The target is a bacterial ABM domain-containing protein.

Target sequence: MAQVAFHNSYKLKKGVSTAEFVRVVEQLNREYISKQRGYLSFELLVDGETWADITKFETKEDAETFARCGTPNAFAQKFYSFINLNSCTSHLYTIEKTFQ

Starting nanobody, numbered sequentially rather than by an antibody scheme: QVQLQESGGGLVQAGGSLRLSCTTSGRTSSLVFISWFRQAPGEEREFVGAILLLSGETYYADSVKGRFTISRDNAKNTFYLQMNSLKTEDTAVYYCAAKESYYAFRRPEFYNYWGQGTQVTVSS

A model of the two together, with the target as the first chain:
């Protein structure tokens, strides 16, 4: 019933182009993420060298399916090629309440 | 369908070494990570380390970094966890797991396939 936010935080590999990374993220969202069952929104965030993405889903099951189940996707592979995976942390949040 | 089988667990003295094996079979072409988790009695499953199959890059929990090493053999059917400088805190059931996606590779709840586990006991 409650919506869910899948939050990933990470740093990029040294020397990668942030402009190119953002273009790859846009393509990944357009071609893959936005098509997932229960998809509501996707945000890419940055604070200094720390990046994050937040994908919102209609249900916990939709978010868990997205996080657990995936086909190898060329856009996903390219996206992860920019990321220092050692720095990656992930959380699956229940959206308890939204305040307007 | 993917099957995973661990072996190599046992009793070892603190400071000793032990090597665990994970043999994979079935439809493995969709796998992204092979990983090790462990669970001590009364505790939740804890991430130990992972290998990204495409690149061979490895990732470790801070508690084992520098002591544990993940490798794969040339045949690609078997993955190893080499455990050196073992401590009593390393006592646990060790699980091999496989994941079909990149997301949340340190979170056991997002892994698709699991082995049965092998007991490692480190005595002082």
């Amino acid at each position: 019933m409650a919506q869910v936010a899948f939050h990933n935080s990470y740093k990029l590999k040294k020397g990668v182009s942030t402009a190119e990374f953002v273009r790859v993220v846009e393509q990944l969202n357009r071609e893959y993420i936005s098509k997932q069952r229960g998809y509501l929104s996707f945000e890419l965030l940055v604070d200094g060298e720390t990046w994050a993405d937040i994908t919102k889903f209609e249900t916990k099951e939709d978010a868990e399916t997205f996080a657990r189940c995936g086909t190898p996707n060329a856009f996903a592979q390219k996206f992860y090629s920019f990321i220092n995976l050692n720095s990656c942390t992930s959380h699956l949040y229940t959206i308890e309440k939204t305040f307007q | 369908q993917v099957q995973l089988q661990e072996s190599g667990g046992g009793l070892v003295q603190a400071g000793g070494s032990l090597r665990l094996s994970c043999t994979t079979s079935g439809r493995t072409s969709s796998l992204v990570f092979i990983s090790w988790f462990r669970q001590a009695p009364g505790e939740e499953r804890e991430f130990v380390g992972a290998i990204l199959l495409l690149s061979g890059e490895t990732y470790y929990a801070d508690s084992v970094k520098g002591r544990f090493t993940i490798s794969r053999d040339n045949a690609k059917n078997t993955f190893y966890l080499q455990m050196n400088s073992l401590k009593t805190e390393d006592t646990a059931v060790y699980y091999c797991a496989a994941k079909e996606s990149y997301y949340a590779f340190r979170r056991p709840e997002f892994y698709n396939y699991w082995g049965q586990g092998t007991q490692v006991t480190v005595s002082s």

All structures and effects described here come from computation, not from experiment.

The first mutant is K99E, in the binder's CDR3, where Lys99 hydrogen-bonds to the backbone of target Ala67. K99E is predicted to weaken binding, so the starting design remains the running best. Glu99 only grazes Ala67, and a new salt bridge from binder Glu57 to target Lys13 does not compensate. The likely reason is that lysine can donate a hydrogen bond to a backbone carbonyl and glutamate cannot.

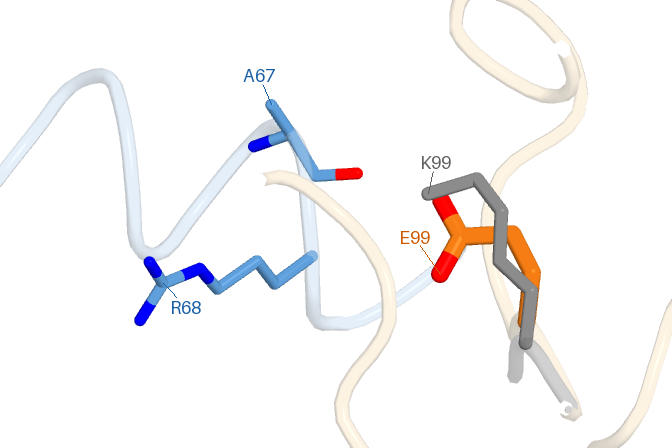
K99E beside target Ala67 and Arg68, with the old side chain gray, the new one orange and target residues blue. Here and below, any dashes link polar atoms that lie close in one sampled model; the text counts only contacts that most of the models share.

In S30D+Y103H, Ser30 of CDR1 has no lasting contact, while Tyr103 of CDR3 rests against target Phe6, Asn8 and Tyr80. When the pair is applied, contact with the target should persist essentially unchanged, and it is not kept. Asp30 remains unengaged. His103 lies against target Phe6, Phe66 and Ala67 and hydrogen-bonds to Tyr80, but binder Glu109 loses its backbone bond to target Arg68. Gains and losses may cancel.

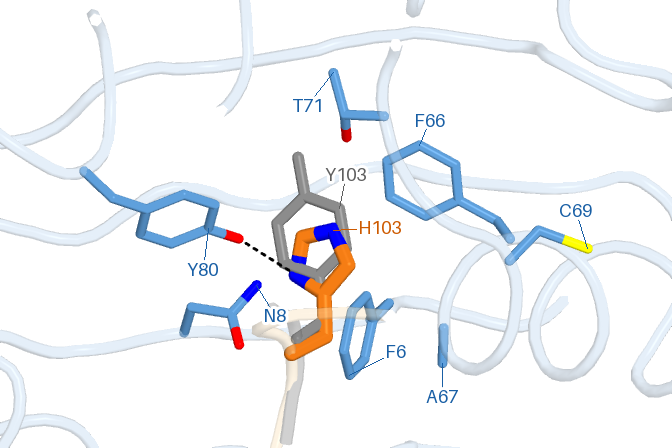
Y103H among target Phe6, Asn8, Phe66, Ala67 and Tyr80.

Y103V alone replaces the same tyrosine, next to target Phe6, Asn8 and Tyr80. Once it is made, the binder is expected to grip more tightly, and this mutant becomes the running best. Val103 sits on target Phe6 and Ala67, while binder Tyr102 reaches target Ala76 and binder Phe110 reaches target Phe6. A compact nonpolar side chain probably lets the surrounding loop settle onto this hydrophobic patch.

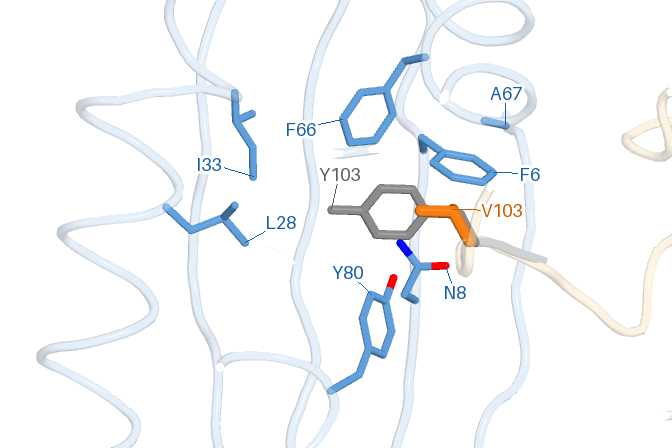
Y103V with target Phe6, Asn8, Phe66, Ala67 and Tyr80 nearby.

K99M+A104N changes the lysine bonded to target Ala67 and a CDR3 alanine that skims target Phe6 and Ser90. The pair is predicted to weaken binding greatly and is dropped. Asn104 bonds to the backbone of target Cys88 and meets Thr89 and Ser90, but Met99 holds no contact, and binder Phe110 leaves target Glu64. Losing the lysine's bond is a plausible cause, as with K99E, though the larger residue at 104 may contribute.

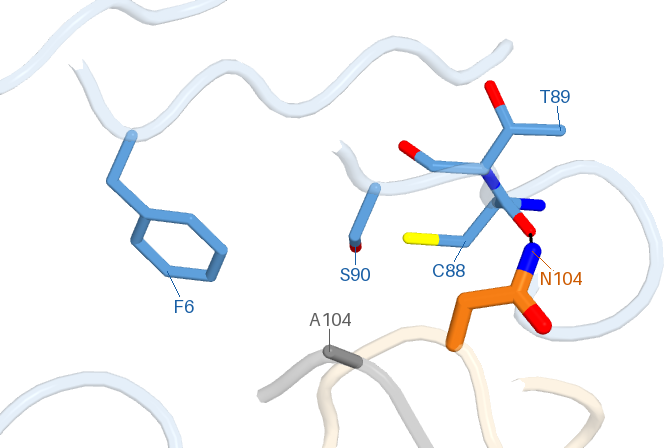
A104N beside target Phe6, Cys88, Thr89 and Ser90.

In L54V+E100K, Leu54 of CDR2 leans on target Gln77, and Glu100 of CDR3 brushes target Arg68, Cys69 and Gly70. With both mutations applied, contact should strengthen in the model, and they join Y103V in the running best. Val54 now only grazes Gln77, and Lys100 stays at the fringe of Arg68 and Gly70. These contacts do not explain the gain, and neither mutation can be credited alone.

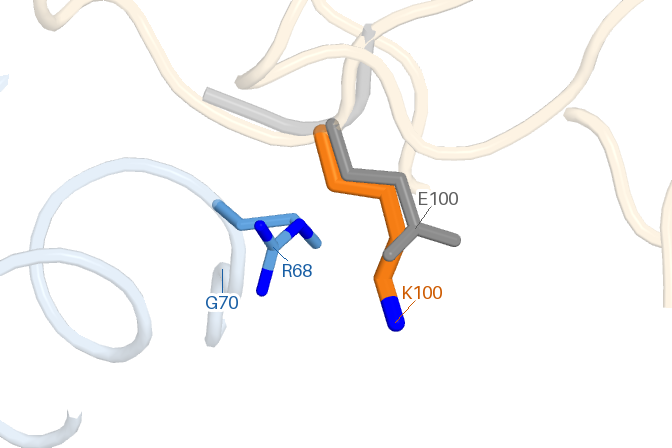
E100K near target Arg68 and Gly70.

Y102N+Y111P replaces two CDR3 tyrosines: Tyr102 lies against target Gln77 and Tyr80, and Tyr111 just reaches target Arg68. Once these mutations are made, the binder is expected to grip far more loosely than the running best, which stands. The model cannot place this mutant reliably, so its contacts are unknown. Asparagine gives up a broad aromatic surface and proline restricts the backbone, and either could unsettle the loop.

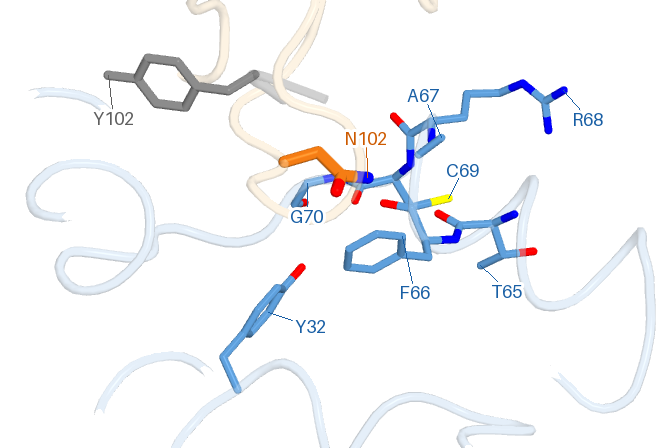
Y102N, with the mutant laid onto the earlier design's pose, near target Tyr32 and Thr65 through Gly70.

F110Y adds a hydroxyl to the CDR3 ring that covers target Phe6, Glu64 and Ala67. It has no appreciable effect on predicted binding, and Phe110 stays. Tyr110 keeps those partners and adds target Arg68. The shared ring probably does the useful work, with the hydroxyl merely tolerated.

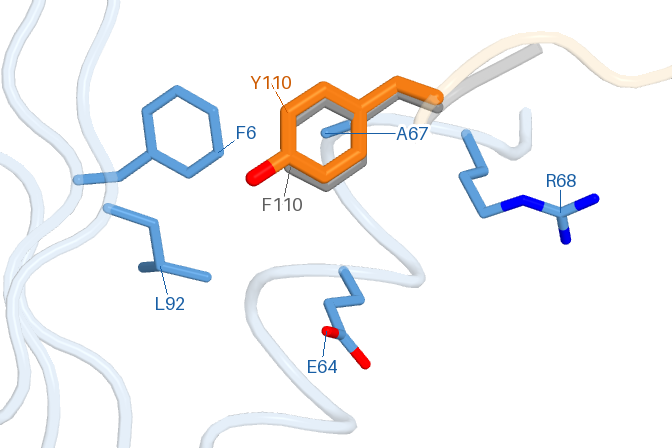
F110Y among target Phe6, Glu64, Ala67, Arg68 and Leu92.

R107Q+F110V changes that same phenylalanine along with binder Arg107, which hydrogen-bonds to the backbone of target Ser90. When the pair is applied, modelled contact should weaken sharply, so neither is kept. Gln107 still bonds to Ser90, but Val110 retains only target Ala67. Binder Val103 also loses target Phe66, and binder Ala104 loses target Phe6. This suggests that the ring supports a wider hydrophobic cluster, although removing the arginine's charge may matter too.

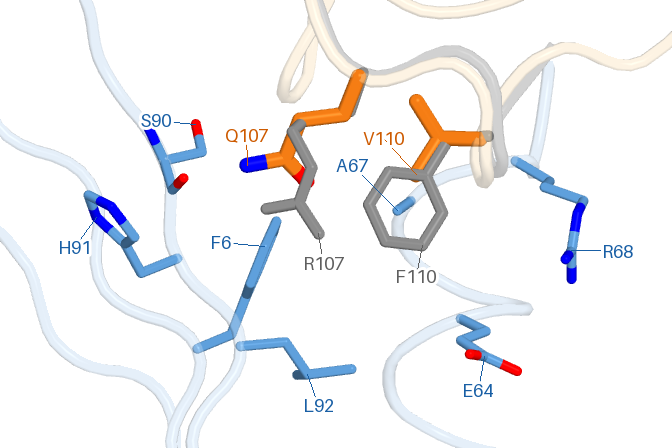
R107Q+F110V with target Phe6, Glu64, Ala67, Ser90 and Leu92.

F110L+N112D again replaces the ring over target Phe6, together with binder Asn112, which rests on target Arg68 and bonds to its backbone. With both made, the binder is expected to hold on more loosely than the running best, and the mutant is set aside. Leu110 touches target Glu64, Ala67 and Arg68 but not Phe6. Asp112 forms a salt bridge with Arg68, while binder Arg107 loses its bond to target Ser90. The new charge pair apparently cannot replace the aromatic packing and backbone bonds.

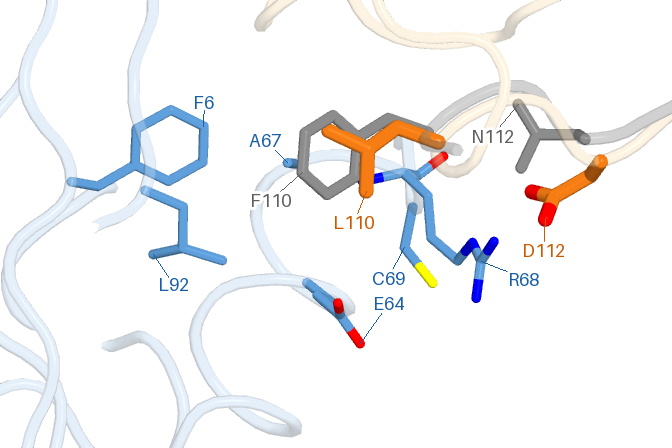
F110L+N112D beside target Phe6, Glu64, Ala67 and Arg68.

V103A+F105L trims two CDR3 side chains: Val103, on target Phe6, Phe66 and Ala67, and Phe105, on target Leu85. The pair weakens predicted binding and is not carried forward. Ala103 keeps only Phe6, Leu105 has no stable partner, and binder Arg106 loses its bonds to the backbone of target Leu85 and Cys88. The smaller side chains probably leave the interface underfilled, though their effects cannot be separated.

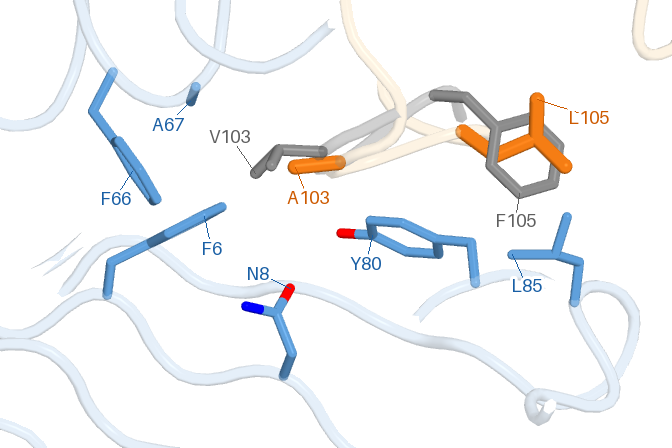
V103A+F105L with target Phe6, Phe66, Ala67, Tyr80 and Leu85.

S101R puts a long, charged side chain where Ser101 of CDR3 hydrogen-bonds to the backbone of target Ala67. When it is applied, contact is predicted to weaken, so serine stays. Arg101 stretches along target Ala67 and Cys69 through Pro72, bonding to the backbone of Cys69 and Gly70. However, binder Val103 loses target Phe66, and binder Glu109 loses its bond to target Arg68. Accommodating arginine seems to displace more valuable contacts than it adds.

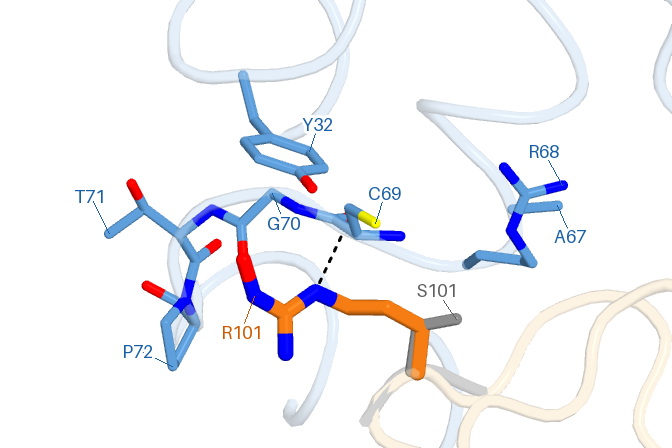
S101R alongside target Ala67 through Pro72.

S101D+Y102L changes that serine, bonded to target Ala67, and the neighbouring tyrosine on target Gln77 and Tyr80. Once both are made, the computed grip is far looser than that of the running best, and both are discarded. Asp101 makes only glancing contacts around Ala67, while Leu102 meets target Ala76 and Tyr80. Aspartate cannot donate serine's hydrogen bond and leucine offers less surface than tyrosine, so both may contribute.

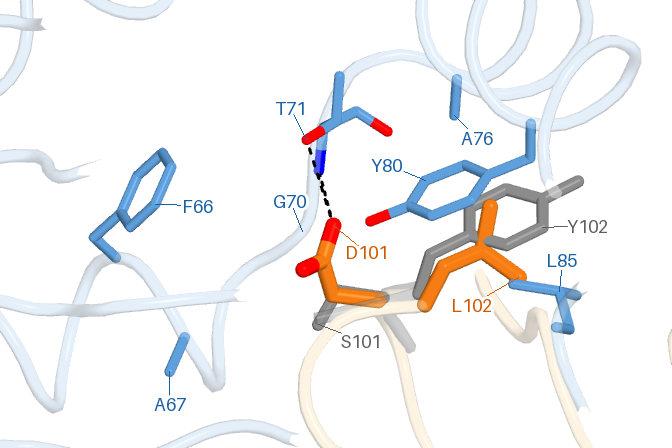
S101D+Y102L near target Phe66, Ala67, Ala76 and Tyr80.

S30D+Y59M combines a change at the unengaged CDR1 serine with one at Tyr59 of CDR2, which lies on target Leu85 and Asn86. The pair is predicted to improve binding greatly, and both enter the running best. Asp30 grazes target Pro72, and Met59 keeps the tyrosine's partners. Binder Leu52 and Glu57 now close onto target Leu85, and binder Val54 onto target Gln77. Flexible methionine may let CDR2 fit more snugly, but neither mutation is tested alone.

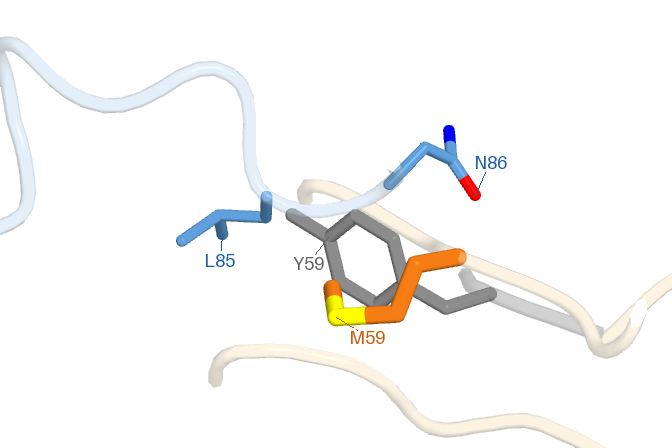
Y59M beside target Leu85 and Asn86.

K99L+N112Y replaces the binder side chains that hydrogen-bond to the target backbone at Ala67 and Arg68, respectively. When it is applied, contact is expected to weaken severely, and the running best is unchanged. Leu99 scarcely reaches Ala67, and Tyr112 has no persistent contact. Binder Phe33 and Leu52 gain target Tyr80, but binder Tyr102 loses target Gln77 and binder Phe110 loses target Glu64. The lost polar bonds probably help hold CDR3 in position.

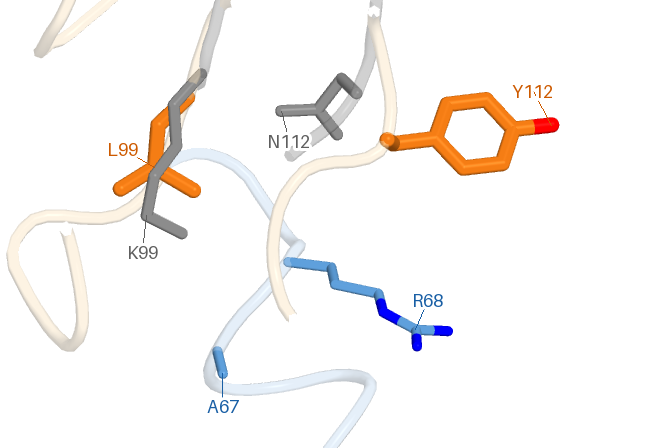
K99L+N112Y beside target Ala67 and Arg68.

E57D shortens the CDR2 glutamate that forms a salt bridge with target Lys13 and rests on target Leu85. Once it is made, the binder is predicted to grip about as tightly as the running best, which keeps Glu57. Asp57 only brushes those partners, while binder Phe33 and Leu52 pick up target Tyr80. Either the salt bridge contributes little or the new packing offsets its loss.

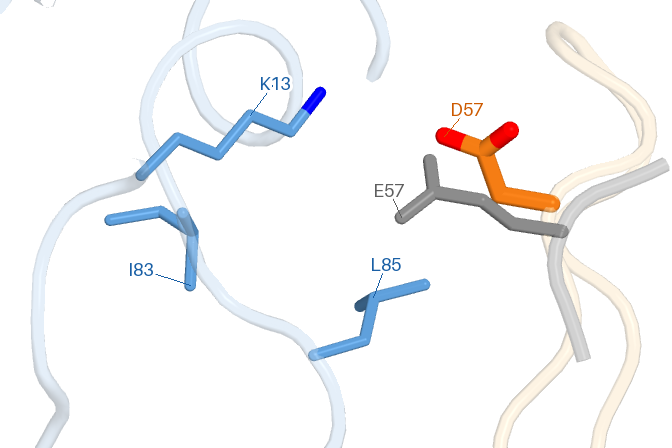
E57D near target Lys13, Ile83 and Leu85.

E57R reverses the charge of the same glutamate beside target Lys13 and Leu85. It weakens predicted binding greatly and is not adopted. The binder takes a different pose, with Arg57 against the likewise positive target Arg68. Since aspartate is tolerated without the salt bridge, repulsion from Lys13 or added bulk is a likelier cause than loss of the bridge alone.

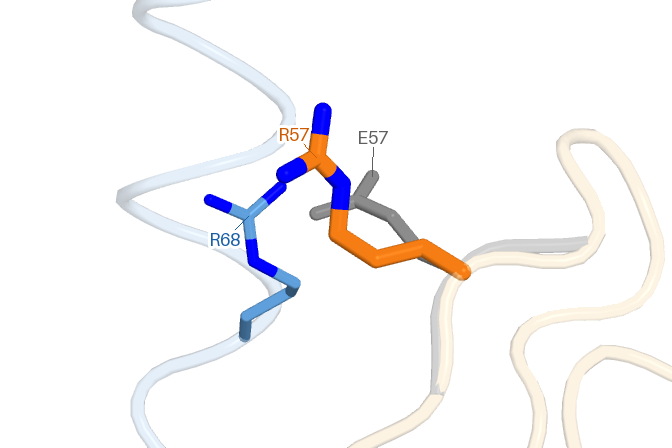
E57R near target Arg68, with the old binder laid onto the new pose.

The best design overall carries S30D+L54V+Y59M+E100K+Y103V. It is predicted to bind far better than the starting nanobody, with a confidently modelled interface.

Final sequence: QVQLQESGGGLVQAGGSLRLSCTTSGRTSDLVFISWFRQAPGEEREFVGAILLVSGETMYADSVKGRFTISRDNAKNTFYLQMNSLKTEDTAVYYCAAKKSYVAFRRPEFYNYWGQGTQVTVSS

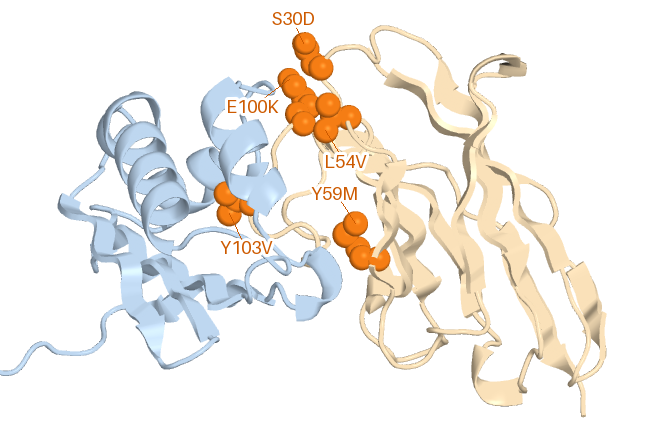
The whole final complex, with the target pale blue, the binder pale orange and side chains that differ from the start as orange spheres.

The predictions favor a binder whose CDR3 combines fitted hydrophobic packing with hydrogen bonds to the target's backbone. The patch around target Phe6 and Ala67 suits a compact valine at binder position 103 and an aromatic ring, phenylalanine or tyrosine, at 110. Binder Tyr102 on target Tyr80 and binder Phe105 on target Leu85 appear worth keeping, though that evidence comes from paired mutations. The backbone bonds run from binder Lys99 and Ser101 to target Ala67, from binder Asn112 to target Arg68, and from binder Arg106 and Arg107 to target Asn86, Cys88 and Ser90.

In CDR2, the predictions favor close packing around target Leu85 and an acidic residue at binder position 57, near target Lys13. Within the binder, Met59 is supported only together with Asp30, and Val54 only together with Lys100. The changes to avoid are replacing Lys99, putting arginine at 57 or 101, and stripping the rings from 102, 105 or 110. Extra contacts at a mutated residue count for little in these models when its neighbours lose theirs.